# Side-chain substitutions in a minibinder against a Thermovirga DUF2703 protein

The target was a DUF2703 domain-containing protein from Thermovirga, possibly a single domain of it: MNKIIIRHYSATAPRCQPVDQTIDTLQKVVSEMNPKLENIGFNLELELIRDDKCKVEDINKVTLSCQEMDFEETPLEEIIGVPVDMELCPCQEGSGECRALVVEGKAFQSLPPGLILDGILRVAFSALEQLGGGCGHSCDGCHGCGG

The starting design was an 81-residue minibinder: QQEQKERRERIAEIIKAMIKLAIEFKEVYEKWMEEYIEKEEEEDSEDKEEIAKIIEKRFDKSIEEPLKKIKRLLEEIEKMQ

The two are predicted to dock like this:
Amino acid sequence: MNKIIIRHYSATAPRCQPVDQTIDTLQKVVSEMNPKLENIGFNLELELIRDDKCKVEDINKVTLSCQEMDFEETPLEEIIGVPVDMELCPCQEGSGECRALVVEGKAFQSLPPGLILDGILRVAFSALEQLGGGCGHSCDGCHGCGG
Amino acid sequence: QQEQKERRERIAEIIKAMIKLAIEFKEVYEKWMEEYIEKEEEEDSEDKEEIAKIIEKRFDKSIEEPLKKIKRLLEEIEKMQ
Repeated sequence: MNKIIIRHYSATAPRCQPVDQTIDTLQKVVSEMNPKLENIGFNLELELIRDDKCKVEDINKVTLSCQEMDFEETPLEEIIGVPVDMELCPCQEGSGECRALVVEGKAFQSLPPGLILDGILRVAFSALEQLGGGCGHSCDGCHGCGG
Repeated sequence: QQEQKERRERIAEIIKAMIKLAIEFKEVYEKWMEEYIEKEEEEDSEDKEEIAKIIEKRFDKSIEEPLKKIKRLLEEIEKMQ
């Protein structure tokens, strides 16, 4: 059983709509996907990390990890290969800037579920490849064939 | 010989499991992305469709590229037979 841990980072206050929308999306994704994933040997767990010292660039950050495959905690944007930027925050509390993922020139302060599913899928596929781990990485060496 | 045969069988099982995951994820993806776009964009219905296409393109690559690579690996191993 591979447990994929999804972490969301935020300060304890104040509340910001993109952060709240992202949390709501994460909760719905985990709730809907777990019954489907358990049949394939996966389980999603959401951890909400609240830290008053959370840096502005880390507010609303989402990471994935999987201990069983030694997949260290990695930001979602790194997993799916998109840049992150700081943009004017619609709630304008504190710094006035909020974290946003940029996909093909479109900035998302509130994470769409498709990006979250993309990241989870990539981690799950990597875990499946490791379950075949007797072949190691890709079997490109064909080590039993001497080549 | 036995190791190559076991490797082929494991790769085939990986492909089968990846296809199962892709079906489950794609079903949920289509439902949730449509709902997300409808709620998020109050003023721009045309942007809604563009955003969905952009994200779907990336999501489809996340399914297709790993499957293509693993299927190609299986084909190459079978040709060595």

The binder laid two helices across a largely helical site. On the target, M33, L37, I40, L117, I120, L121, A124, F125 and L128 formed a hydrophobic surface, with F108, P112 and P113 toward one end and charged residues such as E32, K36, D118 and R122 along the margins.

All structures and binding effects described here were computed, not measured. Each variant was compared with its parent sequence, the best design up to that point.

## Y36->M

Binder Y36, in the first helix, only grazed target F108 and P112. The Y36->M substitution was predicted to weaken the interaction. Methionine made no lasting contact with the target, so a flexible chain was probably a poor replacement for a ring at this edge of the site. The parent sequence was kept.

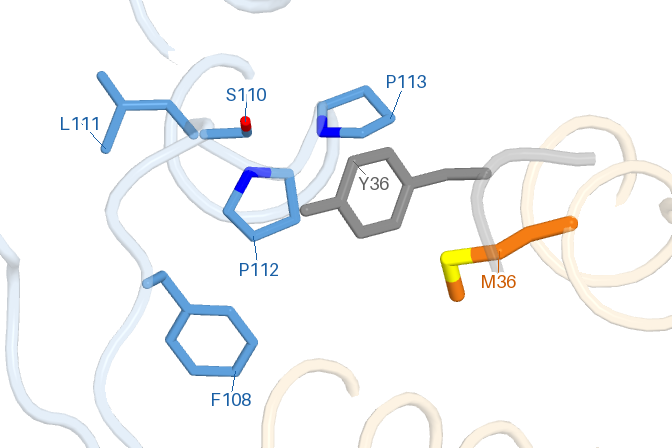
Y36->M beside target F108, P112 and P113, with the old side chain in gray, the new one in orange and target residues in blue. Here and below, any dashes link polar atoms that lie close in one sampled model; the discussion ignores those that don't recur across predictions.

## Y36->W

The same tyrosine, with its glancing contacts, was next replaced by tryptophan. When Y36->W was modeled, the complex was stabilized. The indole lay against target F108, P112 and P113. Proline rings make good partners for aromatic faces, and the larger ring system probably covered a surface that tyrosine only just reached. This variant became the parent sequence.

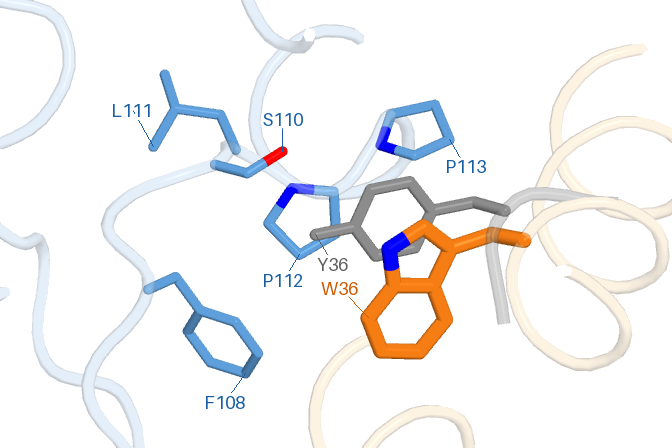
Y36->W beside target F108, P112 and P113.

## A22->I, I54->A, S62->T and P66->D

Binder A22, in the first helix, brushed target F125. In the second helix, I54 touched target E104, S62 hydrogen-bonded to target D118 and R122, and P66 rested on target F125. In this variant, the predicted interaction was strengthened.

T62 kept the hydrogen bonds and added contact with target L121, while the other new residues kept their predecessors' partners. Elsewhere, binder M18 reached target E129, R58 reached target V82, and E65 formed a salt bridge with target R122. Threonine's extra methyl group may have helped, as may removing a proline from a helix, but no substitution was tested alone. All four were carried forward.

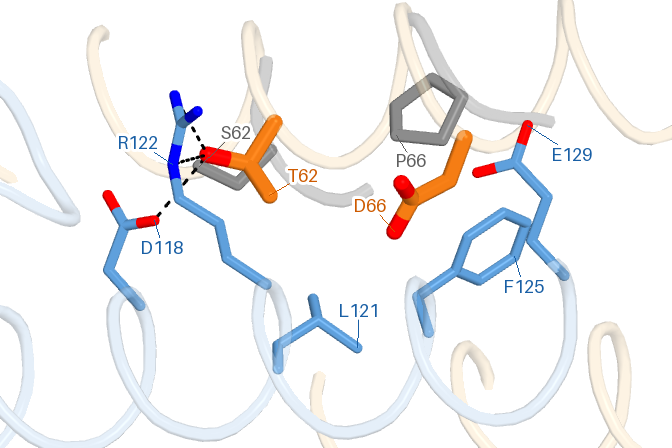
S62->T and P66->D with target D118, L121, R122 and F125.

## I51->V

Binder I51, in the second helix, sat against target K106 and F108. Shortening it to valine left the predicted interaction essentially unchanged. Valine reached both residues, suggesting that isoleucine's extra carbon contributed little. The parent sequence stayed as it was.

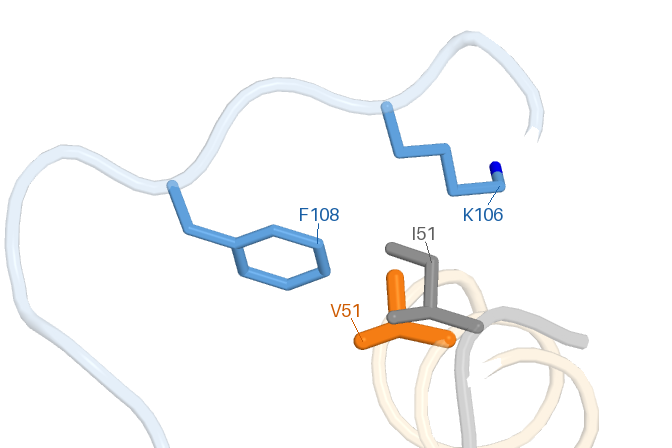
I51->V against target K106 and F108.

## R10->A, I14->L, E38->A and I55->V

Binder R10 skimmed target L131, I14 contacted target L128, L131 and G132, E38 had no regular partner, and I55 lay on target P112, G114 and L115. When these substitutions were modeled together, the complex was largely unaffected.

Neither alanine engaged the target, L14 lost target L131, and V55 lost target P112. Meanwhile, binder E50 and K57 formed salt bridges with target K106 and E104, respectively. Small losses and gains may have cancelled, and none of the substitutions was retained.

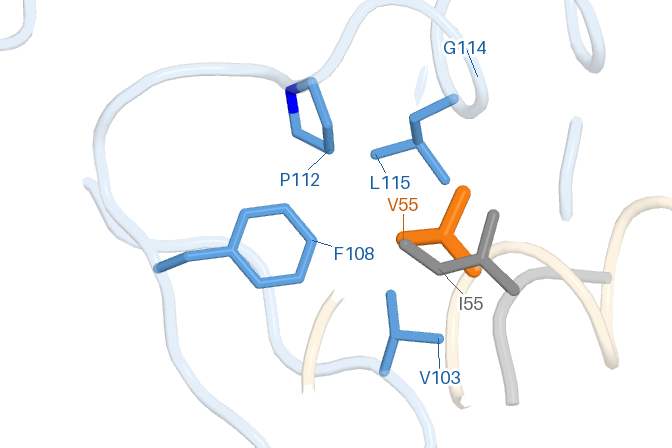
I55->V near target P112, G114 and L115.

## M18->W, E24->R, F25->Y and R58->I

Binder M18 touched target F125, L128 and E129, and E24 formed a salt bridge with target K36. Binder F25 nestled among target M33, L37, L117, I120 and L121, while R58 hydrogen-bonded to the backbone of target I80 and G81. In this variant, the predicted interaction was greatly weakened.

W18 kept the methionine's partners, but R24 traded the salt bridge for a backbone hydrogen bond, placing a positive charge beside a lysine. Y25 retained only target L117 and L121, perhaps because its hydroxyl suited the hydrophobic pocket poorly. I58 touched target V103 but could not supply arginine's hydrogen bonds. Any of these changes could have contributed, and the set was discarded.

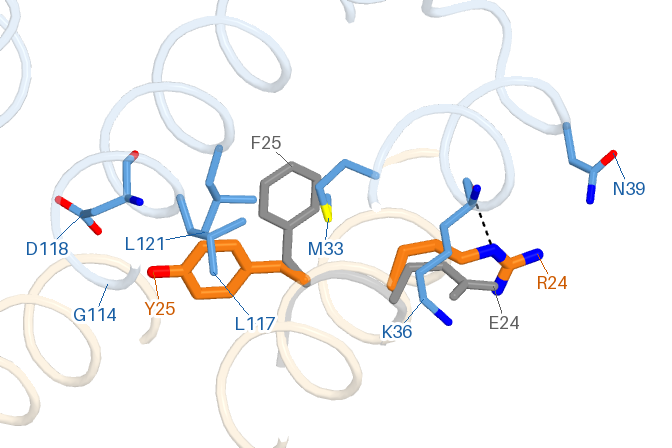
F25->Y and E24->R with target M33, K36, L117 and L121.

## I70->F

Binder I70, in the second helix, leaned on target F125. Phenylalanine here was predicted to weaken the interaction sharply. The ring reached target L128 as well as F125, but binder A17 lost target L128, and I14 lost target L131 and G132. The added bulk probably disturbed the seating of the first helix. Isoleucine was kept.

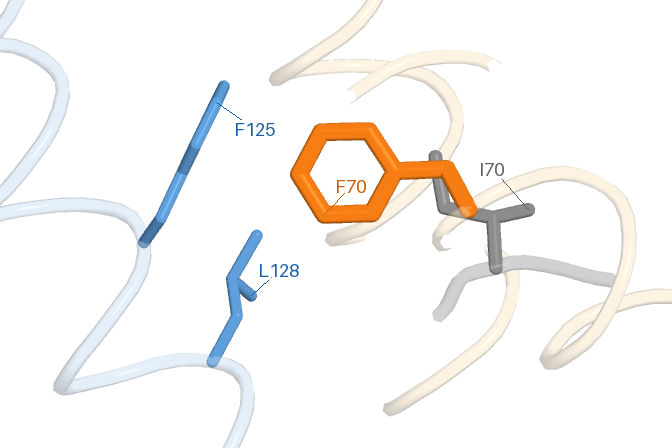
I70->F beside target F125 and L128.

## K20->T

Binder K20, in the first helix, lay against target I40. When K20->T was modeled, the complex was about as stable as before. Threonine still touched that isoleucine, so the lysine's length and charge seemed dispensable. A few contacts elsewhere lapsed, including the salt bridge from binder E65 to target R122, without evident cost. The substitution was not adopted.

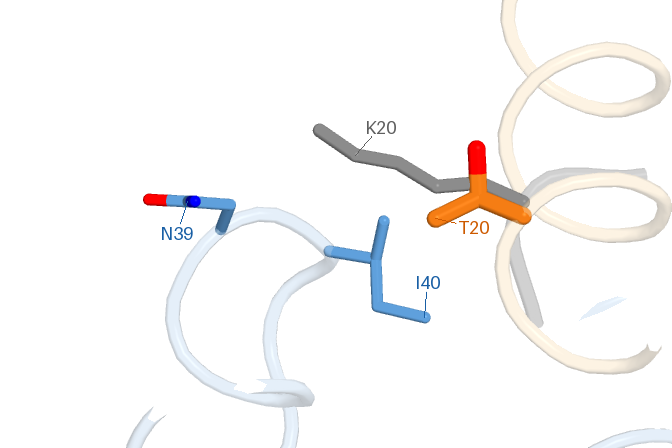
K20->T near target N39 and I40.

## K20->W

The same lysine beside target I40 was then exchanged for tryptophan. In the K20->W variant, the predicted interaction was preserved. The indole spread across target K36, N39 and I40 to no net advantage, perhaps because this rim was partly polar and exposed. Lysine remained in the parent sequence.

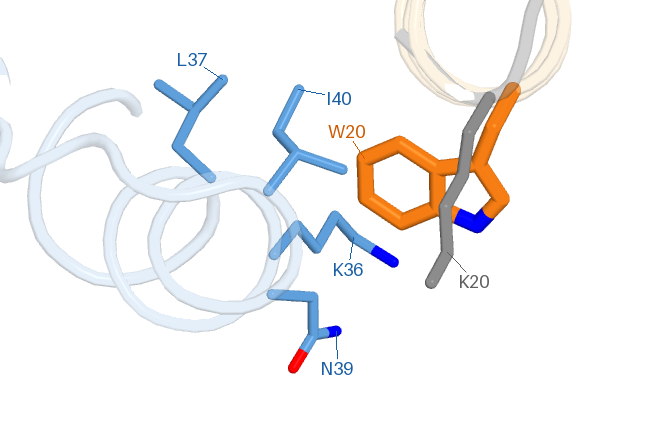
K20->W with target K36, N39 and I40.

## E76->T

Binder E76, late in the second helix, had no persistent contact with the target. Changing it to threonine made little difference to predicted binding. Threonine also stayed clear of the target, as expected for a position outside the interface, although a distant salt bridge between binder D47 and target K106 disappeared. The parent sequence was unchanged.

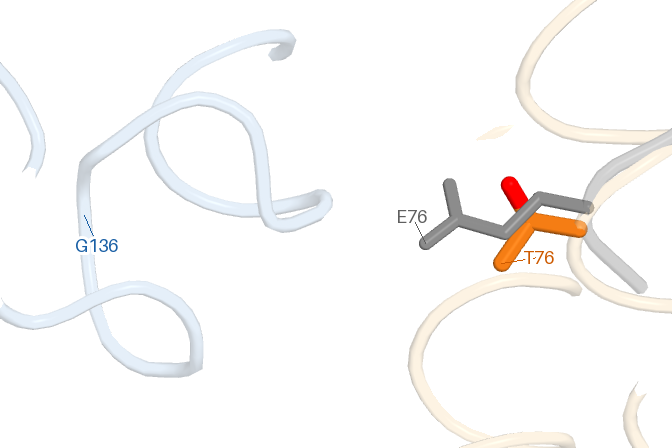
E76->T with target G136.

## M18->W

This time binder M18, which contacted target F125, L128 and E129, was replaced on its own. When M18->W was modeled, the complex was strongly destabilized.

Tryptophan reached target I40, F42 and A124 while keeping F125 and L128. However, binder I14 lost target G132, A17 lost target L128, and K20 lost target I40. The rigid indole apparently found room at its neighbors' expense, and it may also have contributed to the earlier loss in the variant that contained it. Methionine was kept.

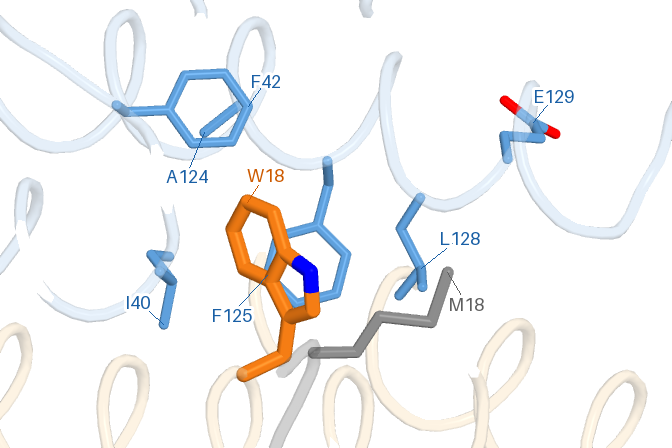
M18->W among target I40, F42, A124, F125 and L128.

## D47->E

Binder D47, early in the second helix, formed a salt bridge with target K106. In the D47->E variant, the computed interaction held steady. Glutamate kept the bridge and also lay along the lysine, so either acid seemed able to serve this flexible partner. Aspartate stayed.

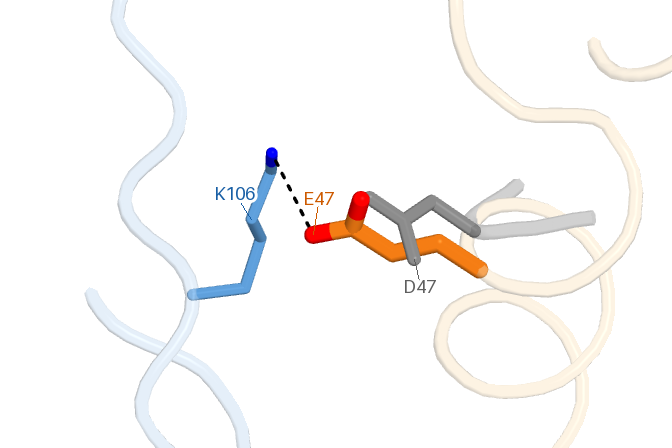
D47->E beside target K106.

## F25->L

Binder F25 occupied the pocket lined by target M33, L37, L117, I120 and L121. The F25->L substitution was predicted to weaken the interaction severely. Leucine lost target L37 and I120, and the binder settled in a different position, with I14 and A17 giving up contacts farther along the helix. Hydrophobicity alone was apparently insufficient, and the ring's size and shape probably helped seat the binder. Phenylalanine was retained.

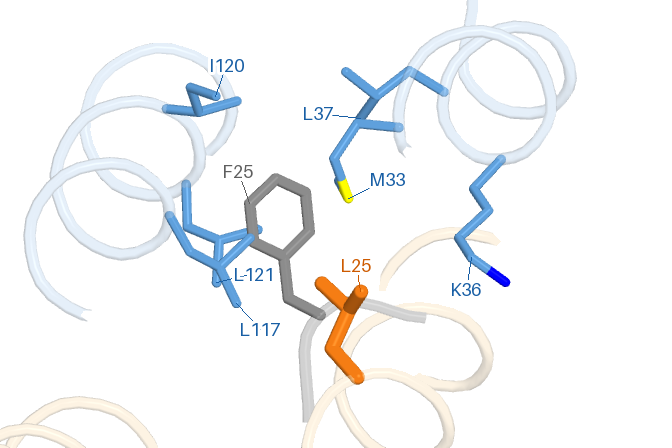
F25->L among target M33, L37, L117, I120 and L121.

## W32->L

Binder W32, in the first helix, contacted target K28, V29, E32, M33, P113 and L117, and hydrogen-bonded to that glutamate. When W32->L was modeled, the complex was stabilized.

Leucine gave up the hydrogen bond and target M33 and L117, but kept the remaining partners. Binder L21 now reached target F42, V28 touched target E32, and E27 formed a salt bridge with target K36. The smaller side chain may have let the helix settle more comfortably, although the contacts give no clear explanation, since others were lost, including binder F25 with target L37. This variant became the parent sequence.

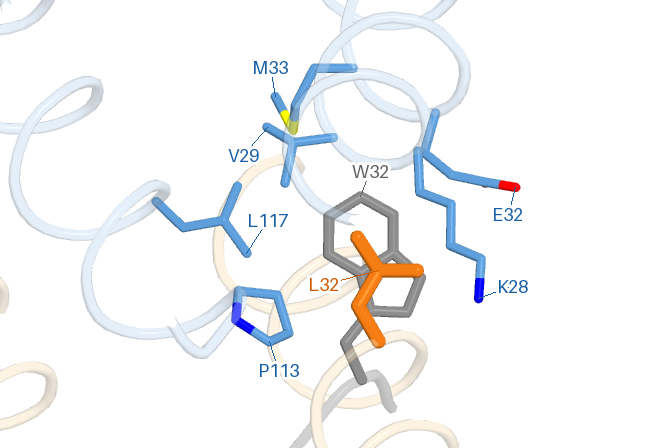
W32->L with target K28, V29, E32, M33, P113 and L117.

## A17->F, E42->K, E43->L and E65->D

Binder A17 touched target L128, and E42, in the loop between the helices, grazed target Q17. Binder E43 and E65 had no consistent partners in this parent sequence. With all four substituted, the predicted interaction was much the same.

F17 added target I40, L43 found target F108, K42 brushed target P18, and D65 remained unengaged. Against those additions, binder E41 lost a hydrogen bond to target Q21, and E50 came close to the like-charged target E104. The effects may have offset one another, and the set was not carried forward.

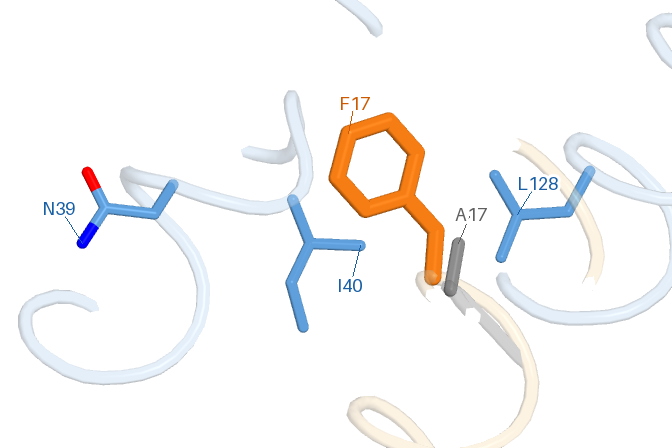
A17->F near target N39, I40 and L128.

## F25->R

Binder F25 now sat against target M33, L117, I120 and L121. Arginine in its place was predicted to weaken binding greatly. It touched only target L117 and L121, while binder F59 lost target L121 and E24 lost its salt bridge to target K36. A charged group was probably costly in this hydrophobic pocket and filled it poorly. The parent sequence was kept.

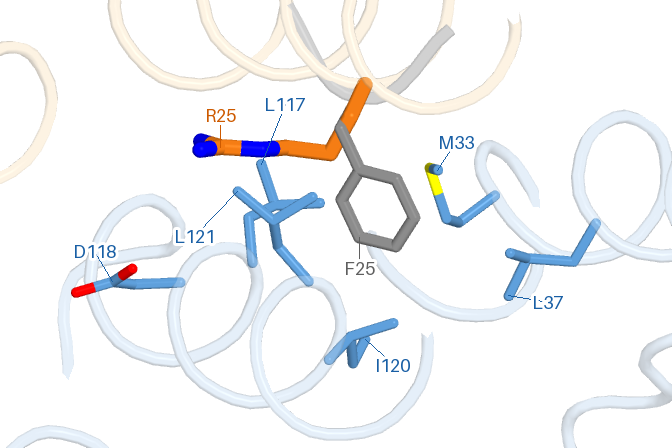
F25->R among target M33, L117, I120 and L121.

## F25->M, V28->Y, W36->V and I63->Y

Alongside binder F25 in its pocket, V28 contacted target E32, M33, K36 and L117. Binder W36 covered target P112 and P113, and I63 just reached target L121. When the four substitutions were modeled, the complex was heavily destabilized.

M25 kept the phenylalanine's partners, and Y28 hydrogen-bonded to target E32 but lost target K36. Neither V36 nor Y63 held on to the target, and binder L21 lost target F42 and F125. Removing the rings at 25 and 36 would fit the earlier results as a cause, but the individual effects could not be separated. None was retained.

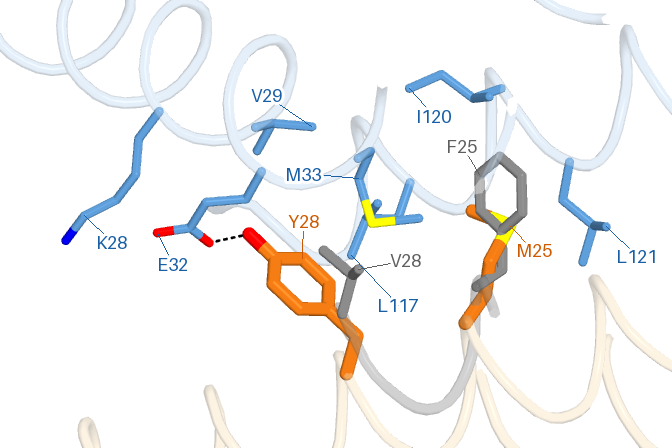
V28->Y and F25->M with target E32, M33, L117, I120 and L121.

## I14->L

Binder I14, against target L128, L131 and G132, was now changed alone. In the I14->L variant, the predicted interaction was preserved. Leucine lost target L131 but kept the other partners, suggesting that this end of the site accepted either aliphatic shape. Isoleucine stayed.

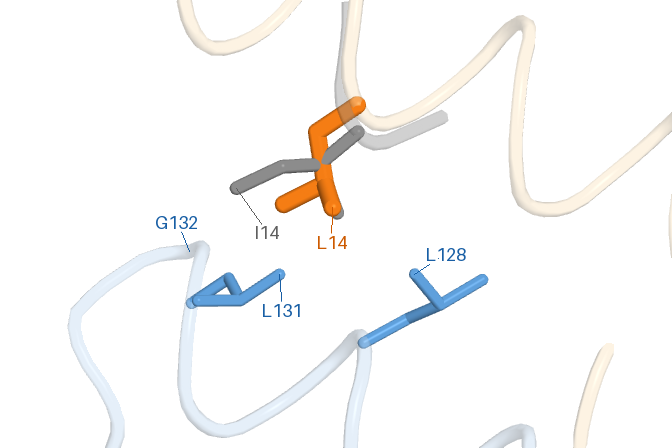
I14->L with target L128, L131 and G132.

## E65->R

Binder E65, in the second helix, no longer made regular contact with the target. Reversing its charge with arginine had no appreciable effect on predicted binding. R65 lay near target R122, but solvent exposure and side-chain flexibility may have softened the repulsion. The substitution was not adopted.

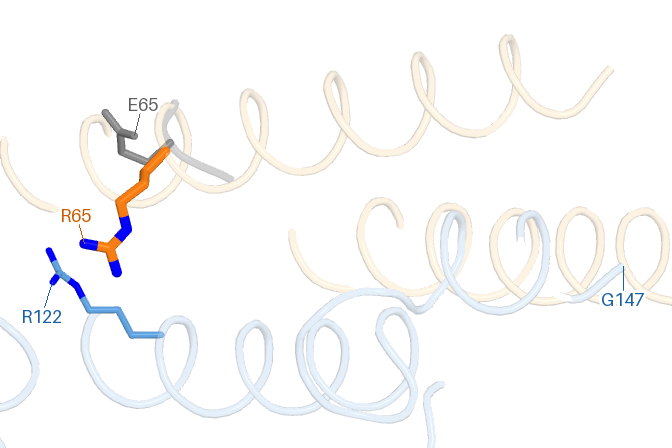
E65->R with target R122 and G147.

## The final design

The best design overall was the W32->L variant: QQEQKERRERIAEIIKAMIKLIIEFKEVYEKLMEEWIEKEEEEDSEDKEEIAKAIEKRFDKTIEEDLKKIKRLLEEIEKMQ

It carried A22->I, W32->L, Y36->W, I54->A, S62->T and P66->D. Its predicted binding was far better than that of the starting design, and its interface was modeled with confidence.

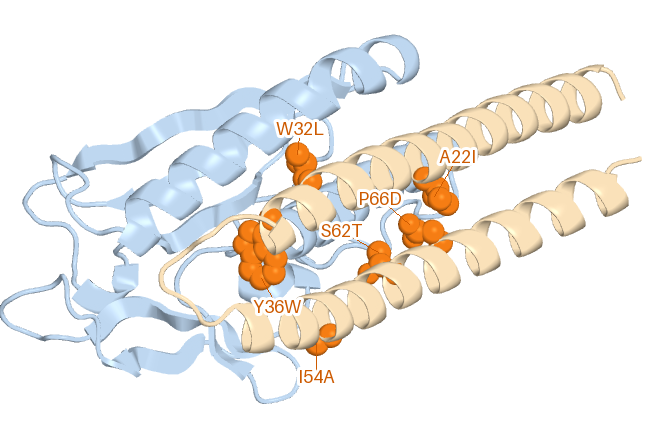
The final complex, with the target in pale blue, the binder in pale orange and side chains that differ from the start as orange spheres.

## What this target wants from a binder

The predictions favored a closely fitted hydrophobic core, with phenylalanine at binder position 25 against target M33, L117, I120 and L121. Binder M18 and I70 suited the surface around target F125, where methionine and isoleucine did much better than the larger aromatics tried. Binder L21, I55 and F59 also made extensive hydrophobic contacts, though their individual importance was not tested. Near target P113, the models preferred tryptophan at binder position 36 and leucine over tryptophan at 32.

Polar contacts bordered this core. Binder E24 and E27 paired with target K36, R58 hydrogen-bonded to the backbone of target I80 and G81, and T62 to target D118 and R122. Threonine at 62 and the removal of proline at 66 were favored only as part of a set. Binder positions 14, 20, 47, 51, 65 and 76 tolerated the substitutions tried without predicted gain.

The predictions argued against a smaller aliphatic or charged residue at binder position 25, bulky rings at 18 or 70, and losing the aromatic at 36. In these models, a larger side chain paid off where it covered available surface, and was costly where its neighbors lost their own hold on the target.